The target is a four-helix bundle copper-binding protein from Flavobacteriaceae.

Target sequence: MKRKNLIQTLYDCAAHCLNCADKCLTEENLSDMINCIRLDRICASTCIAAANALSVDCPKEDVEKLIAYCEEICSKCGEECAQHENEHCFECAKACKNCAEECSKF

Starting nanobody binder, numbered sequentially along the chain: QVQLVESGGGLVQAGGSLRLSCAASGSVGKIYVAGWYRQAPGKQREVVATSLSKDRTKYADSVKGRFTISRDNDKNTVDLQMNNLKPEDTADYYCRAVLWYSPSDMKSYWGQGTQVTVSS

The two are predicted to dock like this:
């Protein structure tokens, strides 16, 4: 499958974002996690949509704006998560940074 | 390993300026996100300014317009220019950097801090 690496990276990033958002809900200082949770949810939704679209045999122009936005939201999510020391945030930051870089190569 | 060393703190009168510098040494890799934090006596540590990727920056509302964060990726430094200082800016200031080496290798470090005192 020609786009397999990016598709897998997007699904993996979405899983990390959803796990991070879920684990942030259990933090003692939840108010510090609100922006992280919101970006995680937006990023996960966007990555899933992008991966689904890329799995279809379609011209690049049909998906390129979606992938460009996915890069942008993954960058924001990764930067937000990297500001926190929680393990789940740090793992999410790594996944988001990698995902944004792979999107930029599209 | 990596060491972050803050410098530039001290005593300054209200309305004055200071420039804090955070120098990273060792196997630094690539600075992904870096920031300045502060902790006043009896208060929790708070973020002051963050240097994000692609030259994006973020500031606490209390310092916006007065403080400027900048970084030099060639020198591995992250600086905080503090203008129009107020007594409520008095705190210990800490540098934090998140370093990225590979998709599976990201680490964060704190500096030991530098004291800033703003007198009336």
């Amino acid at each position: 499958m020609k786009r397999k690496n990016l598709i897998q990276t997007l699904y993996d990033c979405a899983a990390h974002c959803l796990n991070c958002a879920d684990k942030c809900l259990t933090e003692e200082n939840l108010s510090d996690m609100i922006n992280c949770i919101r970006l995680d949810r937006i990023c996960a939704s966007t990555c899933i949509a992008a991966a689904n679209a890329l799995s279809v045999d379609c011209p690049k122009e049909d998906v390129e704006k979606l992938i460009a936005y996915c890069e942008e939201i993954c960058s924001k999510c990764g930067e937000e998560c990297a500001q926190h020391e929680n393990e789940h945030c740090f793992e999410c930051a790594k996944a988001c940074k990698n995902c944004a870089e792979e999107c930029s190569k599209f | 390993q990596v060491q972050l060393v803050e410098s530039g703190g001290g005593l300054v009168q209200a309305g004055g300026s200071l420039r804090l510098s955070c120098a990273a040494s060792g196997s630094v890799g690539k600075i992904y996100v870096a920031g300045w934090y502060r902790q006043a006596p009896g208060k929790q540590r708070e973020v002051v300014a963050t240097s994000l990727s692609k030259d994006r920056t973020k500031y606490a509302d209390s310092v916006k317009g007065r403080f400027t964060i900048s970084r030099d990726n060639d020198k591995n430094t992250v600086d905080l220019q503090m203008n129009n200082l107020k007594p409520e800016d008095t705190a210990d200031y800490y540098c934090r950097a998140v370093l990225w080496y590979s998709p599976s290798d990201m680490k964060s470090y704190w500096g030991q801090g530098t004291q800033v005192t703003v007198s009336s």

All structures and outcomes here are computed predictions, not measurements.

Q: The first variant puts isoleucine in place of the binder's Arg96, tryptophan in place of Val98 and glutamine in place of Trp100, all in CDR3. On the target, Arg96 hydrogen-bonds to the Ala82 and Gln83 backbone, Val98 touches Ala82 and Phe90, and Trp100 rests on Lys97. How does predicted binding change?

A: It erodes sharply, and the starting design remains the parent. The variant has no reliable docked position, so the cause cannot be traced.

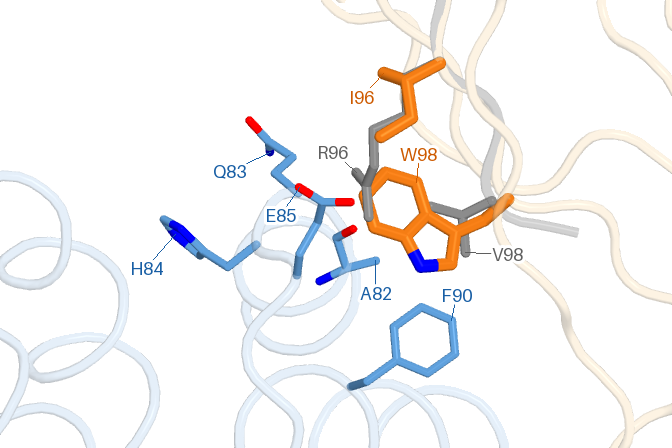
Binder changes at 96 and 98, overlaid on the parent's pose near Ala82, Gln83 and Phe90, with old side chains gray, new ones orange and target residues blue. Throughout, dashed lines are the polar contacts of just the one model drawn; some don't hold up in repeat predictions, and the text doesn't count them.

Q: The binder's Tyr32, in CDR1, hydrogen-bonds to the backbone of target Gly78 and Glu79 and lies against them, Ala82 and Lys97. Does predicted binding survive methionine in place of Tyr32?

A: Yes, about intact, and the parent stays. Methionine covers target Gly78, Ala82, Ala93 and Lys97, while binder Lys30 gains a salt bridge to target Glu101. Packing may matter more here than tyrosine's hydroxyl.

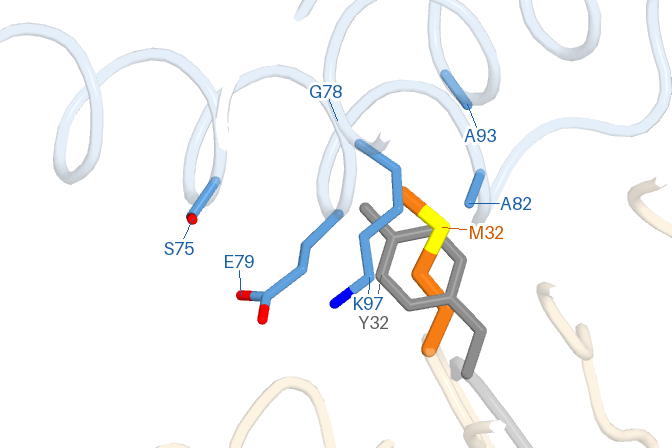
Methionine in place of Tyr32, near target Gly78, Ala82, Ala93 and Lys97.

Q: Next come phenylalanine in place of the binder's backbone-binding Arg96, tyrosine in place of Asp105, which grazes target Lys94, and leucine in place of Ser108, which touches target Phe90. Would you expect these to help engagement?

A: No, they should hinder it, and are dropped. Leucine still meets Phe90, but neither new ring finds a steady partner. Losing arginine's hydrogen bonds may contribute.

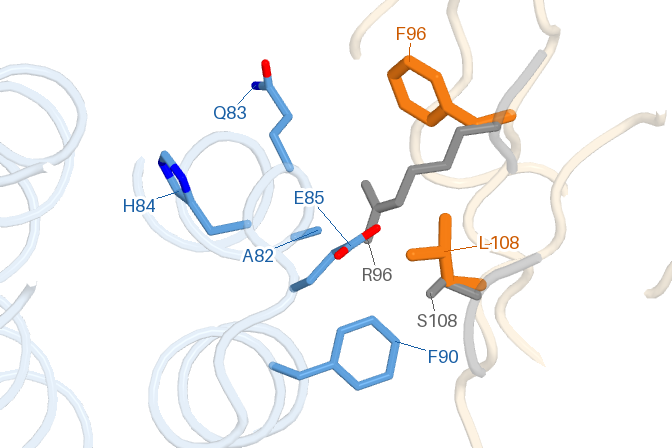
Phenylalanine at binder position 96 and leucine at 108, near target Ala82, Gln83 and Phe90.

Q: The binder's Tyr32 covers the target around Gly78, Thr50 touches target Gln83, and Val98 touches target Ala82 and Phe90. With leucine in place of Tyr32, serine in place of Thr50 and glycine in place of Val98, does predicted binding go down?

A: Yes, steeply, so the parent stays. The complex cannot be modelled reliably; shrinking all these side chains together may remove too much packing.

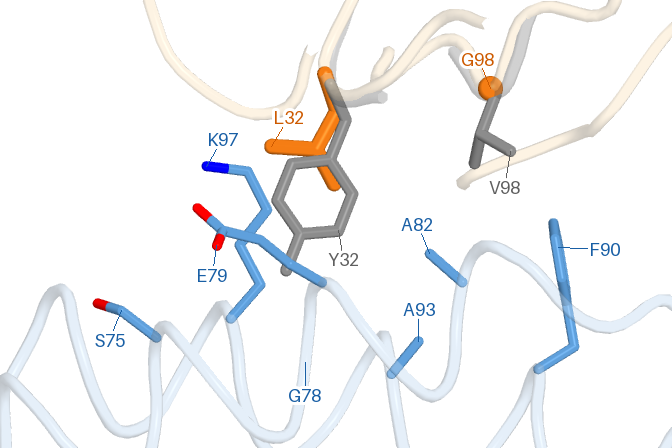
Leucine at binder position 32 and glycine at 98, overlaid on the parent's pose near target Gly78, Ala82 and Phe90.

Q: The binder's Leu52, in CDR2, presses against target Glu79. Is glycine in place of Leu52 enhancing, neutral or detrimental for predicted affinity?

A: Enhancing, and this variant becomes the parent. Glycine only skims Glu79. Binder Arg56 now reaches target Lys76, although Tyr32 leaves target Ala82. Removing a greasy side chain beside a carboxylate may let the loop settle better.

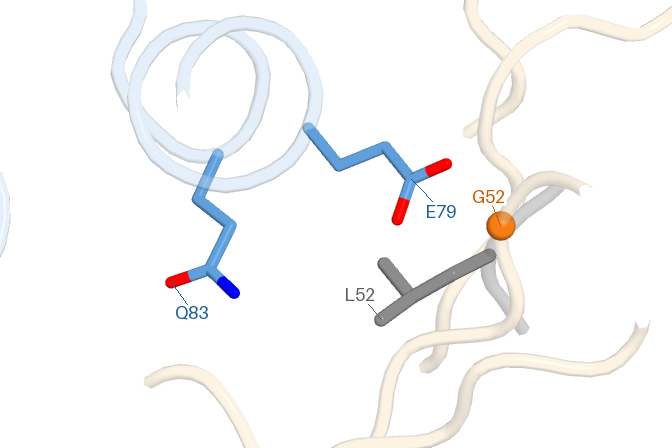
Glycine in place of Leu52, near target Glu79 and Gln83.

Q: The binder's Lys54 forms a salt bridge with target Glu71, Arg96 binds the target backbone, and Ser108 touches target Phe90. What do asparagine in place of Lys54, lysine in place of Arg96 and glycine in place of Ser108 do to predicted binding?

A: They erode it and are discarded. Lysine pairs with target Glu85, but the Glu71 bridge disappears, glycine hardly reaches Phe90, and binder Val33 loses its packing. These losses probably outweigh the gain.

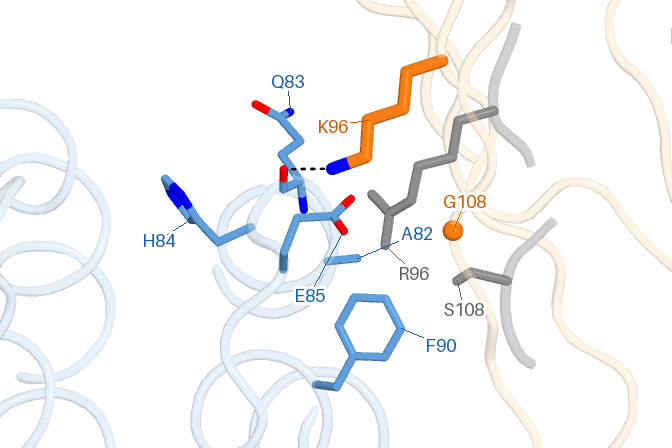
Lysine at binder position 96 and glycine at 108, near target Gln83, Glu85 and Phe90.

Q: The binder's Thr50 touches and hydrogen-bonds to target Gln83, while Ser108 sits against target Phe90. Does predicted binding survive leucine in place of Thr50 and arginine in place of Ser108?

A: Yes, and it improves, so both carry forward. Leucine keeps the Gln83 packing. Arginine retains Phe90, bonds to the backbone of target Glu85, and forms salt bridges with Glu85 and Glu87. Binder Arg96 also pairs with Glu85, and binder Lys58 bonds to Gln83. Positive charge likely suits this acidic loop, though neither change is tested alone.

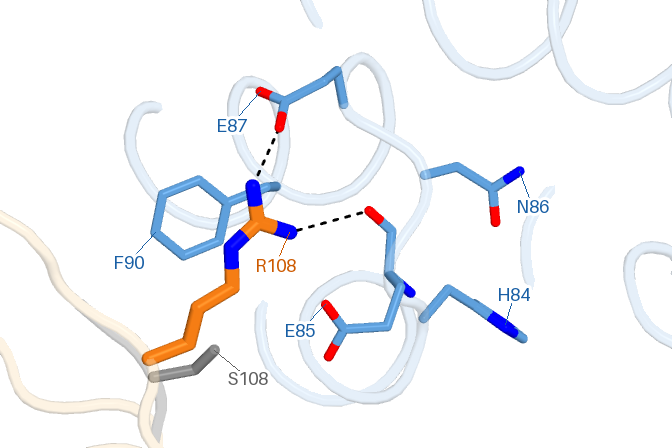
Arginine in place of Ser108, near target Glu85, Glu87 and Phe90.

Q: Consider arginine in place of the binder's Tyr32, arginine in place of Val98 and tyrosine in place of Arg108. Tyr32 covers target Gly78, Glu79 and Lys97, Val98 now just brushes target Ala82 and Phe90, and Arg108 grips the acidic loop. Should this help engagement?

A: No, it is predicted to hinder it severely, and the parent stays. No dependable pose emerges. Charges crowded onto a largely nonpolar patch and the loss of Arg108 are both plausible causes.

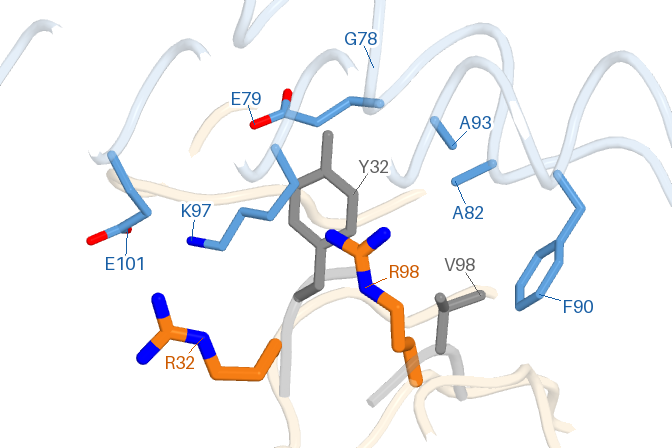
Arginines at binder positions 32 and 98, overlaid on the parent's pose near target Gly78, Ala82, Phe90 and Lys97.

Q: The binder's Trp100 lies against target Lys97 and Glu101. With lysine in place of Trp100, does predicted binding fall?

A: Yes, it falls, so tryptophan stays. Lysine touches both residues and pairs with Glu101, but binder Lys30 loses its own bridge there. A broad ring probably suits Lys97 better than another positive charge does.

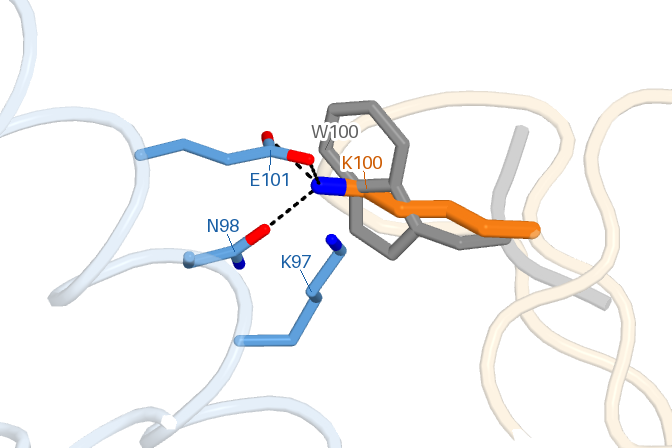
Lysine in place of Trp100, near target Lys97, Asn98 and Glu101.

Q: The binder's Gly52 skims target Glu79, Lys54 pairs with target Glu71, and Arg108 with target Glu85 and Glu87. How would you classify the predicted effect of arginine in place of Gly52, histidine in place of Lys54 and methionine in place of Arg108?

A: Detrimental, and the parent stays. Arg52 pairs with target Glu80, but binder Lys58 loses that partner. Histidine makes no lasting contact, and methionine keeps only target Phe90. Binder Arg45 reaches Glu85 as Arg96 and Trp110 lose their bonds to it. The net loss of charge pairing is a likely cause.

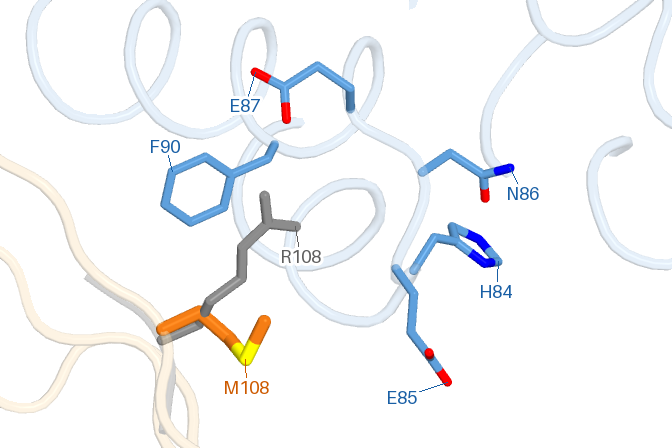
Methionine in place of Arg108, near target Glu85, Glu87 and Phe90.

Q: Beside the binder's Gly52, Ser53 hydrogen-bonds to target Glu79 through both backbone and side chain. How do isoleucine in place of Gly52 and glycine in place of Ser53 affect predicted binding?

A: They weaken it and are not kept. Isoleucine leans on Glu79, while position 53 lets go. Trading hydrogen bonds for nonpolar bulk probably suits a carboxylate poorly.

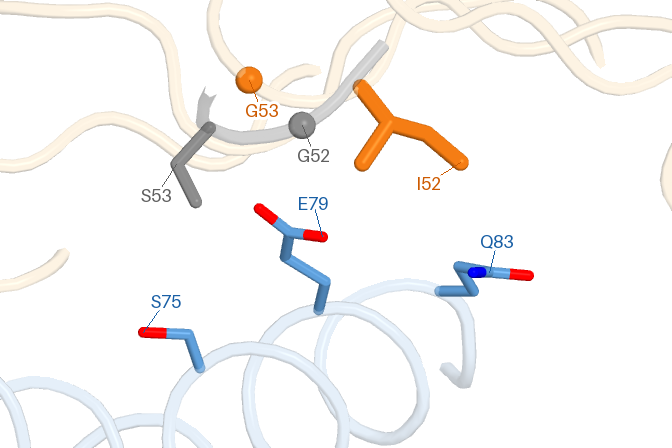
Isoleucine at binder position 52 and glycine at 53, near target Ser75 and Glu79.

Q: The binder's Lys30 pairs with target Glu101 but sits near the like-charged Lys97. Binder Tyr32 bonds to the target's Glu79 backbone, and Ser104 grazes target Lys94. Does predicted binding withstand serine in place of Lys30, phenylalanine in place of Tyr32 and glutamate in place of Ser104?

A: Yes, and it improves, giving a new parent. Ser30 has no steady contact, and Glu104 only grazes Lys94. Phenylalanine covers target Gly78, Glu79, Ala82 and Lys97, and binder Val98 regains Ala82. Reduced repulsion and snugger packing may both contribute.

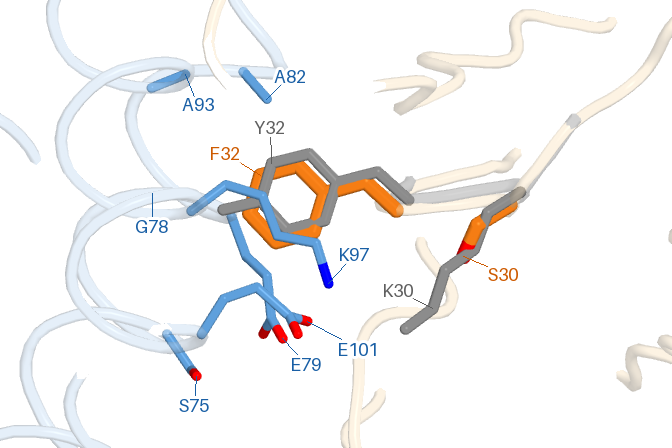
Phenylalanine at binder position 32 and serine at 30, near target Gly78, Ala82, Lys97 and Glu101.

Q: The binder's Ser102 only brushes target Asn98. Would you expect alanine in place of Ser102 to help engagement?

A: No, predicted engagement seems unaffected, and serine stays. Binder Trp100 and Pro103 lose their hydrogen bonds to Asn98, while Met106 gains contact with target Lys97. Those bonds may be dispensable, or their loss offset.

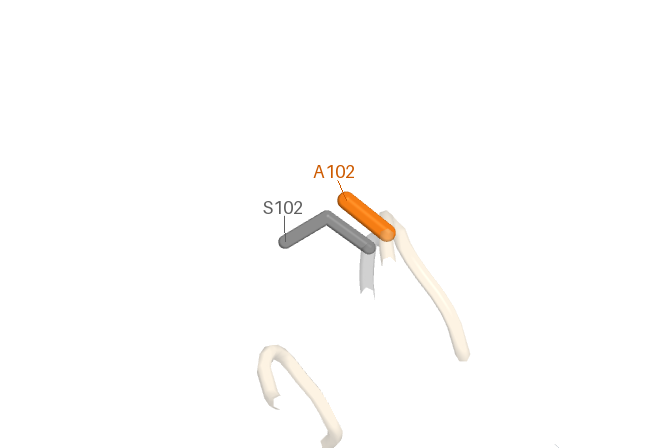
Alanine in place of Ser102, with no target residue close enough to draw.

Q: The binder's Phe32 spans target Gly78, Glu79, Ala82 and Lys97. Does predicted binding drop with glycine in place of Phe32?

A: Yes, it drops, so phenylalanine stays. Glycine retains only a faint touch on Glu79. Given methionine's earlier result, this site seems to need bulk, though not necessarily a ring.

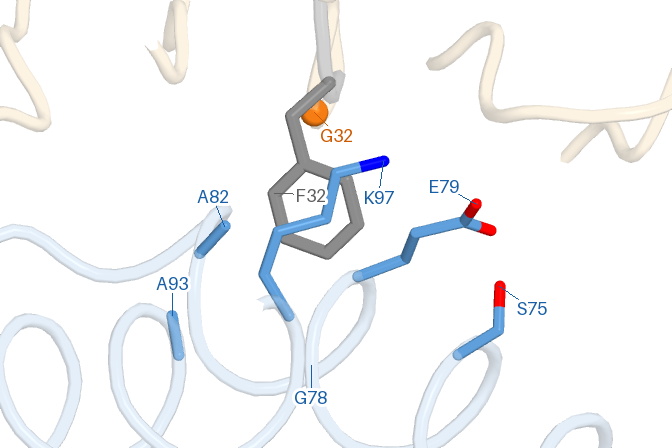
Glycine in place of Phe32, near target Gly78, Glu79, Ala82 and Lys97.

Q: The binder's Trp100 covers target Lys97 and Glu101 and, like Pro103, hydrogen-bonds to target Asn98, which binder Ser102 brushes. How do asparagine in place of Trp100, proline in place of Ser102 and phenylalanine in place of Pro103 rate for predicted affinity?

A: Strongly detrimental, and the parent stays. Asparagine keeps only Lys97, and the other new residues make no stable contact. Losing the large ring while moving a proline may reshape CDR3.

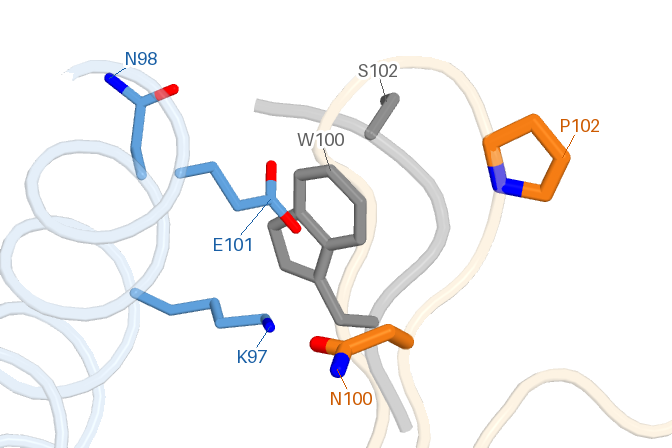
Asparagine at binder position 100 and proline at 102, near target Lys97, Asn98 and Glu101.

Q: The binder's Phe32 and Val33 both touch target Glu79 and Ala82, while Trp100 contacts target Lys97, Asn98 and Glu101. What happens to predicted binding with tyrosine in place of Phe32, lysine in place of Val33 and isoleucine in place of Trp100?

A: It erodes badly, and none is kept. Tyrosine restores a bond to the Glu79 backbone, but lysine loses Ala82 and forms no salt bridge, while isoleucine holds only Lys97. Binder Tyr37 and Lys58 also lose their bonds to target Gln83. The damage may be shared among the changes.

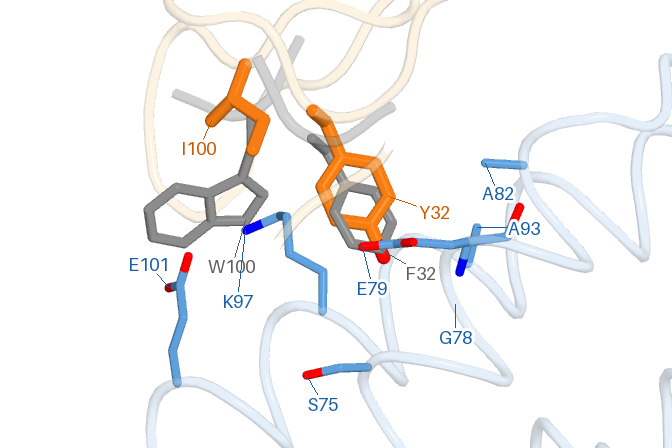
Tyrosine at binder position 32 and isoleucine at 100, near target Glu79, Ala82, Lys97 and Glu101.

Q: The binder's Gly52 scarcely reaches target Glu79. Does predicted binding hold up with serine in place of Gly52?

A: Yes, it is about level, and glycine stays. The new serine hydrogen-bonds to Glu79 while binder Ser53 stops doing so, apparently an even exchange. Small residues seem to fit here.

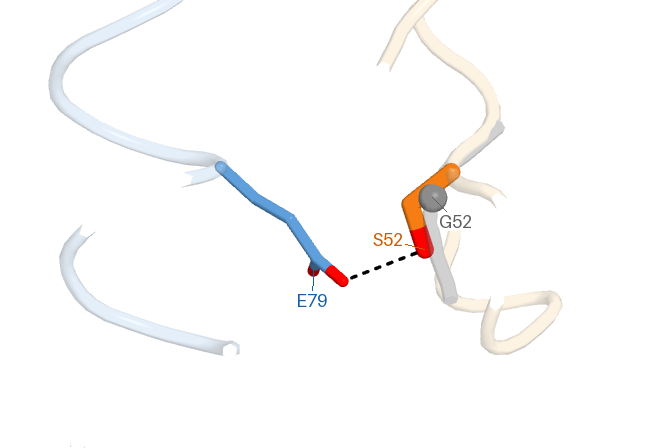
Serine in place of Gly52, beside target Glu79.

Q: The binder's Phe32 covers the patch around target Gly78, and Met106 lies on target Phe90, Ala93 and Lys94. Should tyrosine in place of Phe32 and leucine in place of Met106 help engagement?

A: No, they are expected to hinder it, and the parent stays. Tyrosine again bonds to the target's Glu79 backbone, leucine trades Ala93 for Lys97, and binder Trp100 loses its bond to target Asn98. Unbranched methionine may fit better, but the changes are not tested separately.

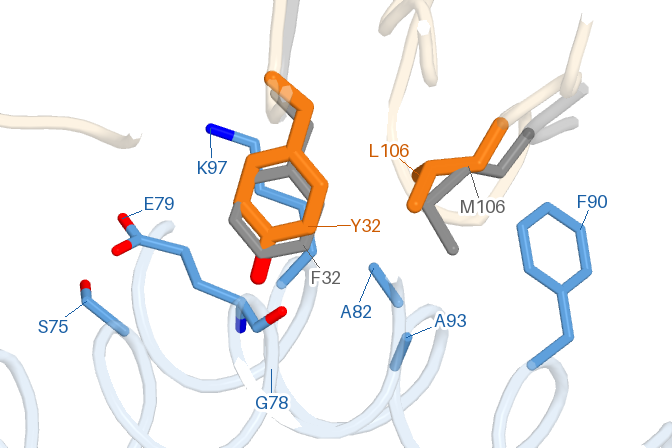
Tyrosine at binder position 32 and leucine at 106, near target Glu79, Phe90, Ala93 and Lys97.

The best design overall carries Ser30, Phe32, Leu50, Gly52, Glu104 and Arg108. It has a confidently modelled interface and is predicted to bind far better than the start.

Final sequence: QVQLVESGGGLVQAGGSLRLSCAASGSVGSIFVAGWYRQAPGKQREVVALSGSKDRTKYADSVKGRFTISRDNDKNTVDLQMNNLKPEDTADYYCRAVLWYSPEDMKRYWGQGTQVTVSS

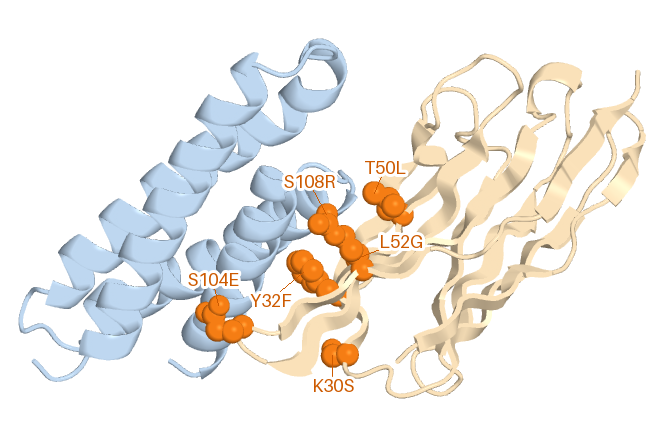
The final complex, with the target pale blue, the binder pale orange and side chains differing from the start as orange spheres.

Against this target, the predictions favor positive charges facing its glutamates: binder Lys54 for Glu71, Arg56 for Glu79, Lys58 for Glu80, Arg96 for Glu85, and Arg108 for Glu85 and Glu87. Around target Glu79, they favor a small residue at binder position 52 and a hydrogen-bond donor at 52 or 53.

Across the target helices from Gly78 to Glu101, they favor nonpolar packing: a bulky side chain at binder position 32, tryptophan at 100 and, less certainly, valines at 33 and 98 and methionine at 106. Leu50 meets target Gln83, and framework Trp110 holds target Glu85.

The predictions argue against bulk at binder position 52, glycine at 32, replacing Trp100, and giving up the salt bridges at 54, 96 and 108. Positive charge near target Lys97 also looks unfavorable. Much of this evidence comes from combined changes, so the overall pattern is firmer than any single residue's role.